Computed trials of a nanobody against a clover SKP1-like protein

The target is an SKP1-like protein from clover (Trifolium); the sequence shown may be one domain of it.

Target sequence: MSERFADITKTISVDDVDTISVHKMNSKMLEMVLEYCKNVKHNSGLMTDVELKDWIAQFLDVDPKTLLDLLTSACYMKVDSLMKLTWSKIDGMIKGKTPEEISEIFGAADN

Starting nanobody sequence: QVQLVESGGGLVQAGGSLRLACIASGRTSSILIMAWFRQAPGKEREFVAAINWFGDTTYYGESVKGRFTISRDNAKNTVYLQMNRLKPEDTAVYFCAAGARFSAYFYSPPGYAFWGQGTQVTVSS

Predicted starting complex, target first:
Amino acid sequence: MSERFADITKTISVDDVDTISVHKMNSKMLEMVLEYCKNVKHNSGLMTDVELKDWIAQFLDVDPKTLLDLLTSACYMKVDSLMKLTWSKIDGMIKGKTPEEISEIFGAADN
Amino acid sequence: QVQLVESGGGLVQAGGSLRLACIASGRTSSILIMAWFRQAPGKEREFVAAINWFGDTTYYGESVKGRFTISRDNAKNTVYLQMNRLKPEDTAVYFCAAGARFSAYFYSPPGYAFWGQGTQVTVSS
Repeated sequence: MSERFADITKTISVDDVDTISVHKMNSKMLEMVLEYCKNVKHNSGLMTDVELKDWIAQFLDVDPKTLLDLLTSACYMKVDSLMKLTWSKIDGMIKGKTPEEISEIFGAADN
Repeated sequence: QVQLVESGGGLVQAGGSLRLACIASGRTSSILIMAWFRQAPGKEREFVAAINWFGDTTYYGESVKGRFTISRDNAKNTVYLQMNRLKPEDTAVYFCAAGARFSAYFYSPPGYAFWGQGTQVTVSS
């Protein structure tokens, strides 16, 4: 699905350029990035460091494909702390694995 | 868009070393991952190595693991491939690639949107 994103955006002309990067990562991915920012920036004073760390861990406890989309969205929106956290989790899932094992983890077989 | 220019290729004797560089220009702030691929005549592009933008996390193809090292210098928008203990089998055109999206296919060409023109590496016996 995600690898066909470029084909879809090519057939959807100028009016979709503003939404091209959010096609599959549409308003739901935007909401996730904003939820992260809200809880880290605005609510951190309401949580201890341990509570915030636990919240982040649960926030990132999503299926592997969603994690890839979140990383891409965080990069697009320039949310560096979320990019680093998301990348670190992905790296932990794939480090030391073969390409075949990585494909199994992220469901790449359906392409 | 992103433009990638490779340099550092050439002729080297087996057992020798070369260092390739890939300079990125254009909208480089969108780059999430950079990689090296190689293509010998009549073969498909083979994954060599990749490096993420932030964590210095590196990935290597099995045929080069332990001999090649990928590194980066973000101040120069440059990724390097240090190739040691070169073998005639390493002879290929080496391509730099970049992606604005992490893909489970980071070890294969479809995972990358931007490509350089390639630099020839020839390893003689």

Everything below, structures and outcomes alike, is computed prediction, and no binding has been measured in an assay. Residues are numbered sequentially along each chain as shown, not by an antibody numbering scheme.

The first trial makes two changes to the starting nanobody, A100G and Y105T, both in CDR3, the longest of its three binding loops. Together they are predicted to be harmful, and the starting design remains the best design so far. The model does not place either version on the target with confidence, so no contact can be credited to Ala100 or Tyr105, or to their replacements. In general terms, Y105T gives up a large aromatic ring that can both pack and hydrogen-bond, while A100G removes a methyl group and loosens the chain. Either loss could matter, and the trial does not separate them.

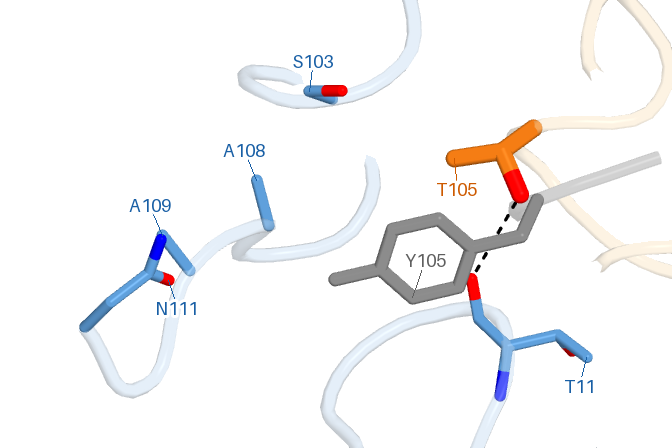
Close-up of Y105T, with the old side chain in gray, the new one in orange, and the target's Thr11, Ser103, Ala108, Ala109 and Asn111 in blue. Here and below, any dashes link polar atoms that lie close in one sampled model; only those that persist from model to model count as bonds in the text.

The second trial pairs F54Y in CDR2 with R101L in CDR3. The pair is less likely to bind than the best design so far, by the model, and neither change is kept. F54Y is conservative, adding a hydroxyl to an aromatic ring. R101L is more drastic, replacing a long, positively charged side chain with a shorter, greasy one. Again there is no reliable placement before or after, so the contacts do not explain the result, and the blame cannot be divided between the two positions.

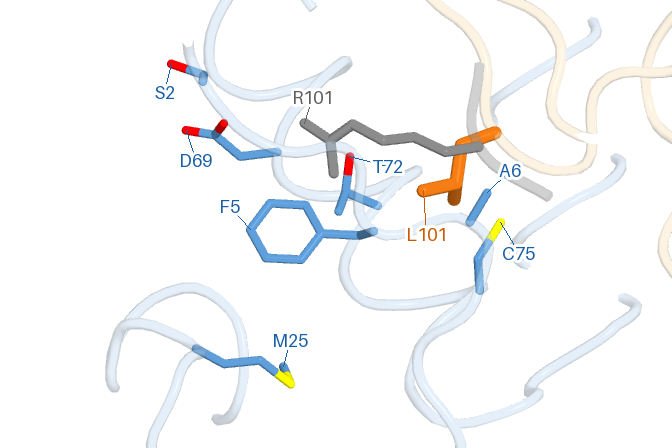
Close-up of R101L, with the target's Ser2, Phe5, Ala6, Met25, Asp69, Thr72 and Cys75 drawn.

In the third trial, I33Y in CDR1 is combined with F102S in CDR3. This version too is predicted to be harmful, so the starting design still stands. At position 102 a large aromatic side chain becomes a small polar one; at position 33 a compact nonpolar side chain becomes a larger aromatic one with a hydroxyl. Neither Ile33 nor Phe102 has a dependable set of target contacts at this stage, and the replacements gain none, so the reason stays open.

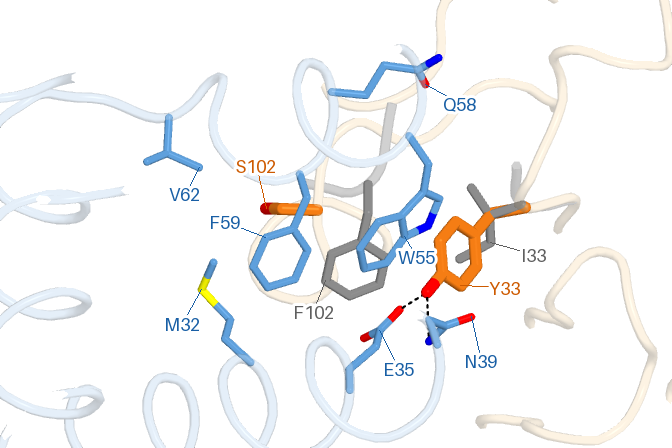
Close-up of F102S and I33Y, with the old binder laid onto the new pose and the target's Met32, Glu35, Asn39, Trp55, Gln58, Phe59 and Val62 drawn.

The fourth trial makes one change, Y105W, in CDR3. It is predicted to be harmless: the variant ranks about level with the best design so far, which is retained. Tryptophan keeps the aromatic character of tyrosine but is bulkier and lacks the phenol hydroxyl. With no confident placement of either version, the near-tie shows only that this swap makes little predicted difference in the starting design. It does not show what position 105 touches.

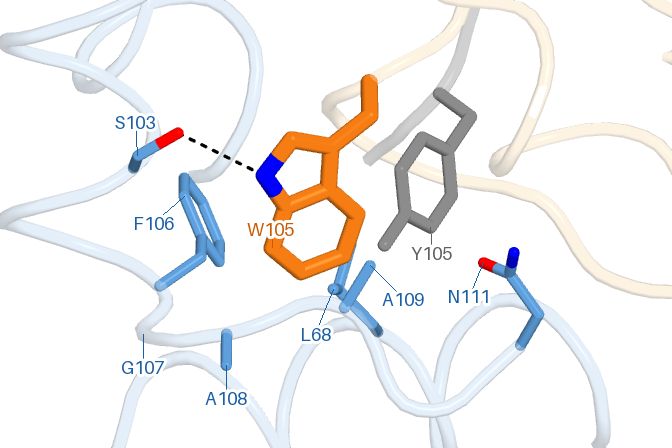
Close-up of Y105W, with the target's Leu68, Ser103, Phe106, Gly107, Ala108, Ala109 and Asn111 drawn.

The fifth trial returns to position 102 in CDR3 with a single change, F102P. By the model it is more likely to bind, and it becomes the best design so far. Where Phe102 has no reliable contacts, Pro102 is placed against the target's Leu71, Cys75 and Trp87, all on helices. Proline is nonpolar, which suits these neighbors, and its ring restricts the backbone. A plausible inference is that a compact, stiff residue helps this loop settle on the helical surface. The changes that follow are made on a design carrying Pro102.

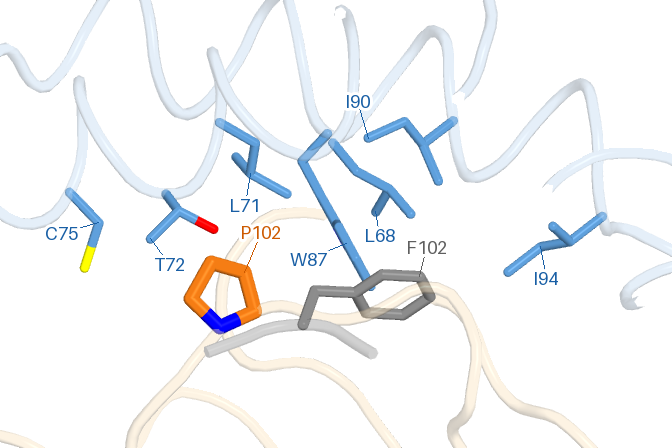
Close-up of F102P, with the target's Leu68, Leu71, Thr72, Cys75, Trp87, Ile90 and Ile94 drawn.

The sixth trial changes N52S in CDR2 and S103A in CDR3. The result is much less likely to bind, by the model, and the F102P design is kept. In that design, Asn52 lies against the target's Trp87, and Ser103 makes only slight contact with the same residue. Once both are changed, neither position has a confident placement. Serine is shorter than asparagine and offers less surface to Trp87, which may contribute, but S103A is changed alongside it and the two effects cannot be told apart.

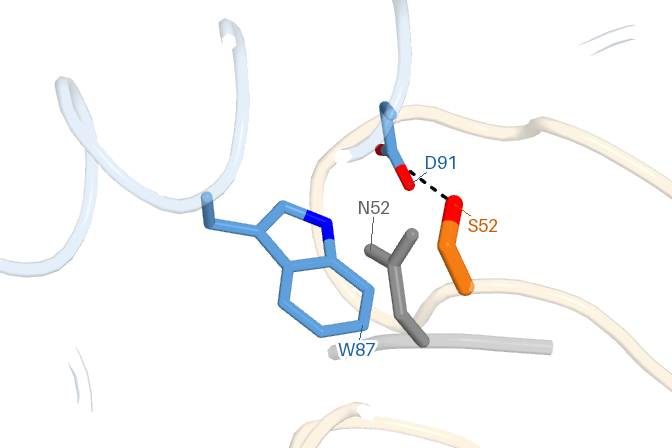
Close-up of N52S, with the target's Trp87 and Asp91 drawn.

The seventh trial joins F54D in CDR2 to A104M in CDR3. The pair is predicted to be strongly harmful and is not carried forward. Beforehand, Phe54 packs against the target's Met83, Lys84 and Trp87, while Ala104 sits against Phe106; afterward, neither contact set is confidently recovered. F54D replaces an aromatic ring with a small charged group, a poor substitute beside Met83 and Trp87. A104M puts a longer side chain where a small one fits. Both are reasonable suspects, and the trial does not choose between them.

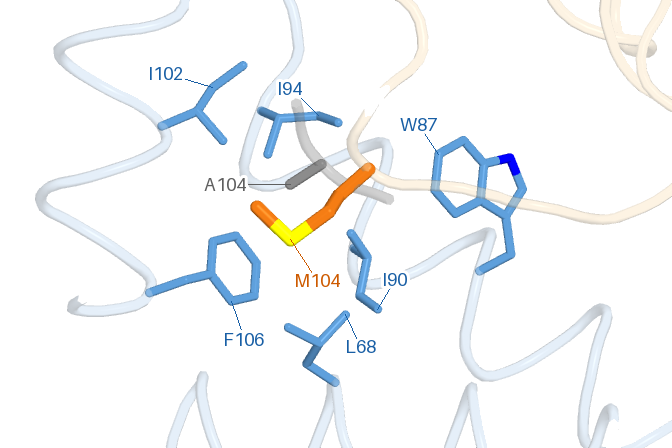
Close-up of A104M, with the target's Leu68, Trp87, Ile90, Ile94, Ile102 and Phe106 drawn.

The eighth trial makes two changes in CDR2, N52K and T57S. Together they are predicted to be helpful, and both are carried forward in a new best design so far. Lys52 keeps the packing on Trp87 that Asn52 had and adds a salt bridge to the target's Asp91. Ser57 retains the hydrogen bond that Thr57 makes to Asp91, though it loses the packing contact there. Other parts of the interface shift as well: Leu32 now packs on Trp87, Pro102 also reaches Met83, and the backbone of Ser103 hydrogen-bonds to Trp87, while Phe54 loses its contact with Lys84. The likeliest reason for the gain is the new pairing of opposite charges between Lys52 and Asp91, but the share owed to T57S is unknown.

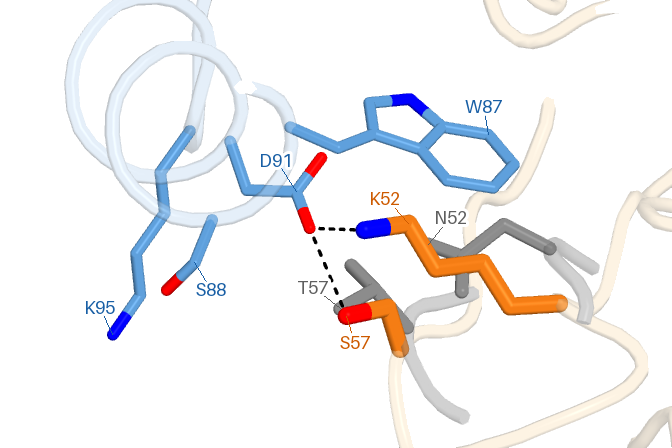
Close-up of N52K and T57S, with the target's Trp87, Ser88, Asp91 and Lys95 drawn.

The ninth trial changes only R101Y, in CDR3. The variant is much less likely to bind, by the model, so Arg101 stays. This is a large predicted loss at a residue with no steady contact to the target. The change removes a positive charge and introduces an aromatic ring, but the contacts do not show why that should cost so much. An effect on the loop itself is possible, though unproven.

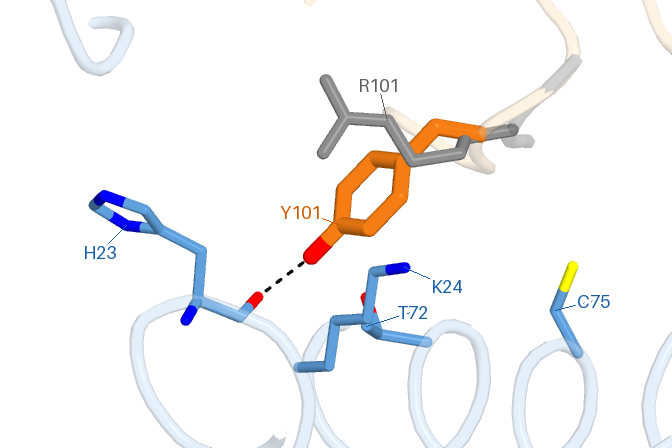
Close-up of R101Y, with the target's His23, Lys24, Thr72 and Cys75 drawn.

The tenth trial alters two neighbors in CDR3, Y107T and S108G. The combination is predicted to be strongly harmful, and the best design so far is unchanged. Tyr107 packs on the target's Pro99 and Ile102, while Ser108 only grazes Ala109. Neither contact is confidently placed in the variant. Threonine has no aromatic ring to cover Pro99 and Ile102, which may account for part of the loss; S108G also removes a side chain and adds flexibility, so its share remains uncertain.

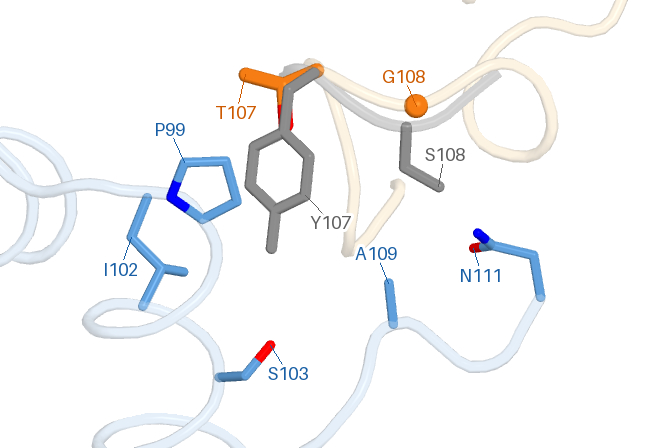
Close-up of Y107T and S108G, with the variant laid onto the earlier design's pose and the target's Pro99, Ile102, Ser103, Ala109 and Asn111 drawn.

The eleventh trial combines P102F, which restores the starting residue at that position, with G111Q, also in CDR3. It is much less likely to bind than the best design so far, by the model, and Pro102 and Gly111 are both retained. Pro102 contacts Leu71, Cys75, Met83 and Trp87 on the target, whereas Gly111 has only slight contact with Asn111. The variant has no confident placement at either position. The result agrees with the earlier benefit of F102P, and the bulk of phenylalanine may again be poorly accommodated, but G111Q adds a long polar side chain and could share the blame.

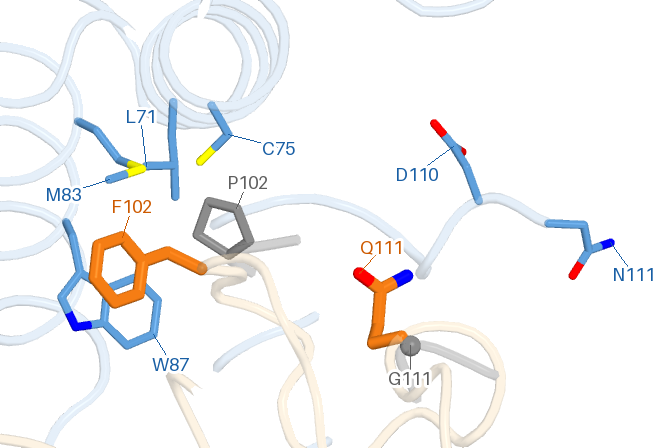
Close-up of P102F and G111Q, with the target's Leu71, Cys75, Met83, Trp87, Asp110 and Asn111 drawn.

The twelfth trial is a single change, Y107F, in CDR3. Despite its small size, it is predicted to be strongly harmful, and Tyr107 is kept. Phenylalanine preserves the aromatic ring and removes only the hydroxyl, so the ring alone is evidently not enough in the model. The contacts of Tyr107 are packing against the target's Pro99 and Ile102, with no hydrogen bond to the target seen. They therefore do not explain why the hydroxyl matters so much.

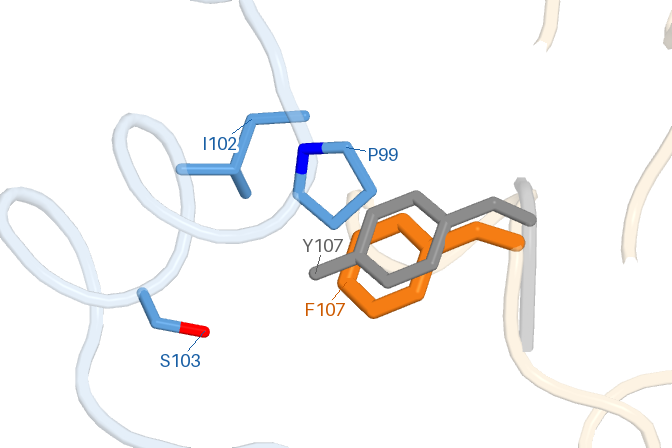
Close-up of Y107F, with the target's Pro99, Ile102 and Ser103 drawn.

The thirteenth trial changes K52V and Y59F, both within or beside CDR2. The pair is much less likely to bind, by the model, and is set aside. Lys52 packs on Trp87 and forms the salt bridge with Asp91; Tyr59 hydrogen-bonds to Asp91 and packs on Ile94. Valine has no charge, and phenylalanine has no hydroxyl, so both changes remove polar partners of the same acidic target residue. That offers a sensible explanation for the loss, without showing which change costs more.

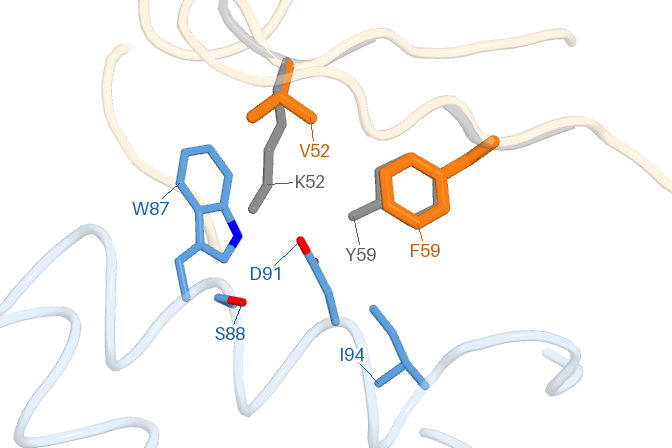
Close-up of K52V and Y59F, with the variant laid onto the earlier design's pose and the target's Trp87, Ser88, Asp91 and Ile94 drawn.

The fourteenth trial makes one change in CDR1, L32W. It is predicted to be strongly harmful, leaving Leu32 in place. Leu32 packs on the target's Trp87, and the variant has no confident placement. Tryptophan is also nonpolar enough to pack there, but it is much larger, so the likely problem is lack of room rather than loss of greasy character.

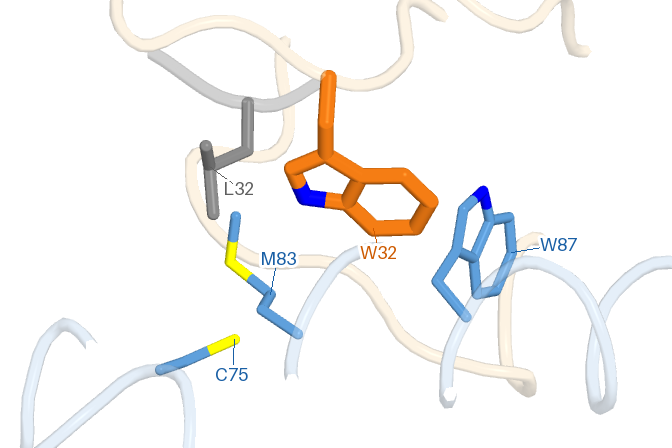
Close-up of L32W, with the target's Cys75, Met83 and Trp87 drawn.

The fifteenth trial brings together K52L in CDR2 and Y107S in CDR3. This version is much less likely to bind, by the model, and neither change is adopted. Leucine can still offer nonpolar surface to Trp87 but cannot form the salt bridge with Asp91. Serine keeps a hydroxyl at position 107 but loses the ring that packs on Pro99 and Ile102. Since Y107F alone is already strongly unfavorable, the change at 107 might suffice to cause the loss, and this trial cannot isolate the cost of K52L.

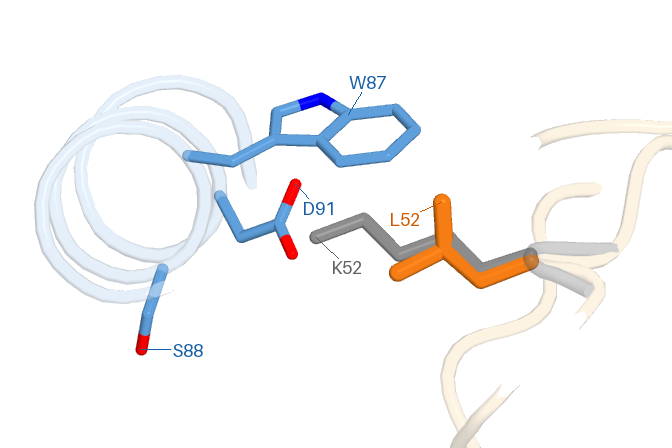
Close-up of K52L, with the variant laid onto the earlier design's pose and the target's Trp87, Ser88 and Asp91 drawn.

The sixteenth trial tests S57P alone, in CDR2. It is predicted to be strongly harmful, and Ser57 remains. Ser57 hydrogen-bonds to the target's Asp91. Proline has no hydroxyl with which to replace that bond, and it also restricts the backbone, so either effect may underlie the loss.

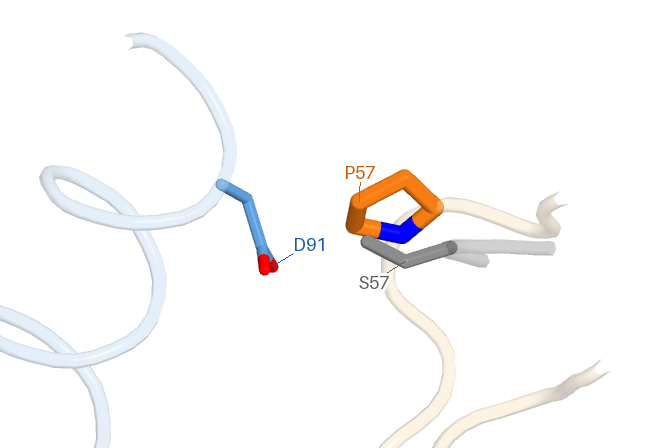
Close-up of S57P, with the target's Asp91 drawn.

The seventeenth trial makes two changes, S30D in CDR1 and P110G in CDR3. Together they are more likely to bind, by the model, and both enter the best design so far. The contacts do not account for this gain. Position 30 has no steady target contact as either serine or aspartate, and position 110 goes from packing on the target's Asn111 to touching it only slightly. Glycine may let the loop adjust more freely, but that is an inference, and the two changes are not tested apart.

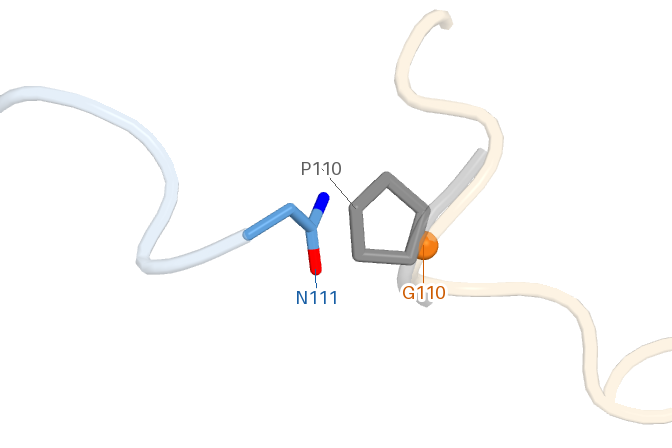
Close-up of P110G, with the target's Asn111 drawn.

With the last trial told, the overall best design is the one carrying S30D, N52K, T57S, F102P and P110G. It is predicted to be far more likely to bind than the starting nanobody, and its modelled interface is held with moderate confidence.

Final nanobody sequence: QVQLVESGGGLVQAGGSLRLACIASGRTSDILIMAWFRQAPGKEREFVAAIKWFGDSTYYGESVKGRFTISRDNAKNTVYLQMNRLKPEDTAVYFCAAGARPSAYFYSPGGYAFWGQGTQVTVSS

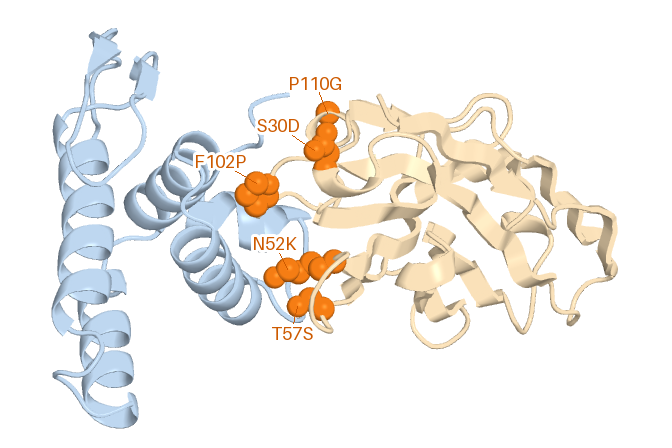
The whole final complex, with the target in pale blue, the binder in pale orange, and the side chains that differ from the start as orange spheres.

What the predictions favor is a binder that covers the target's helical surface around Trp87 and meets the charge of Asp91. Trp87 is contacted by Leu32, Ile33, Lys52 and Pro102, and by a backbone hydrogen bond from Ser103. Position 32 favors a medium-sized nonpolar side chain over tryptophan. Position 102 favors proline, the only residue there to bring a gain; the serine and returned phenylalanine variants fare worse, though each comes with another change.

Around Asp91, the model favors a positive charge at position 52 and hydroxyl groups at 57 and 59. Only the loss at 57 is shown by a single change; the evidence at 52 and 59 comes from combined ones. Replacing these residues with purely nonpolar ones is best avoided.

At the other end of the site, tyrosine is strongly favored at position 107, against Pro99 and Ile102: phenylalanine alone is enough to bring a large predicted loss. Tyr105 has the broadest contacts in the final model, packing on Leu68, Ile102, Phe106, Gly107, Ala108 and Ala109, with side-chain hydrogen bonds to the backbone of Phe106 and Gly107. Tryptophan there is neutral in the starting design but untested in the final one. A small residue at 104, beside Phe106, looks sensible, though the methionine variant also carries F54D.

Finally, contacts are not the whole story. Arg101 touches nothing steadily, yet its change to tyrosine is strongly unfavorable, and the gain from S30D with P110G has no visible cause at the interface. Residues that seem idle in the model still deserve caution.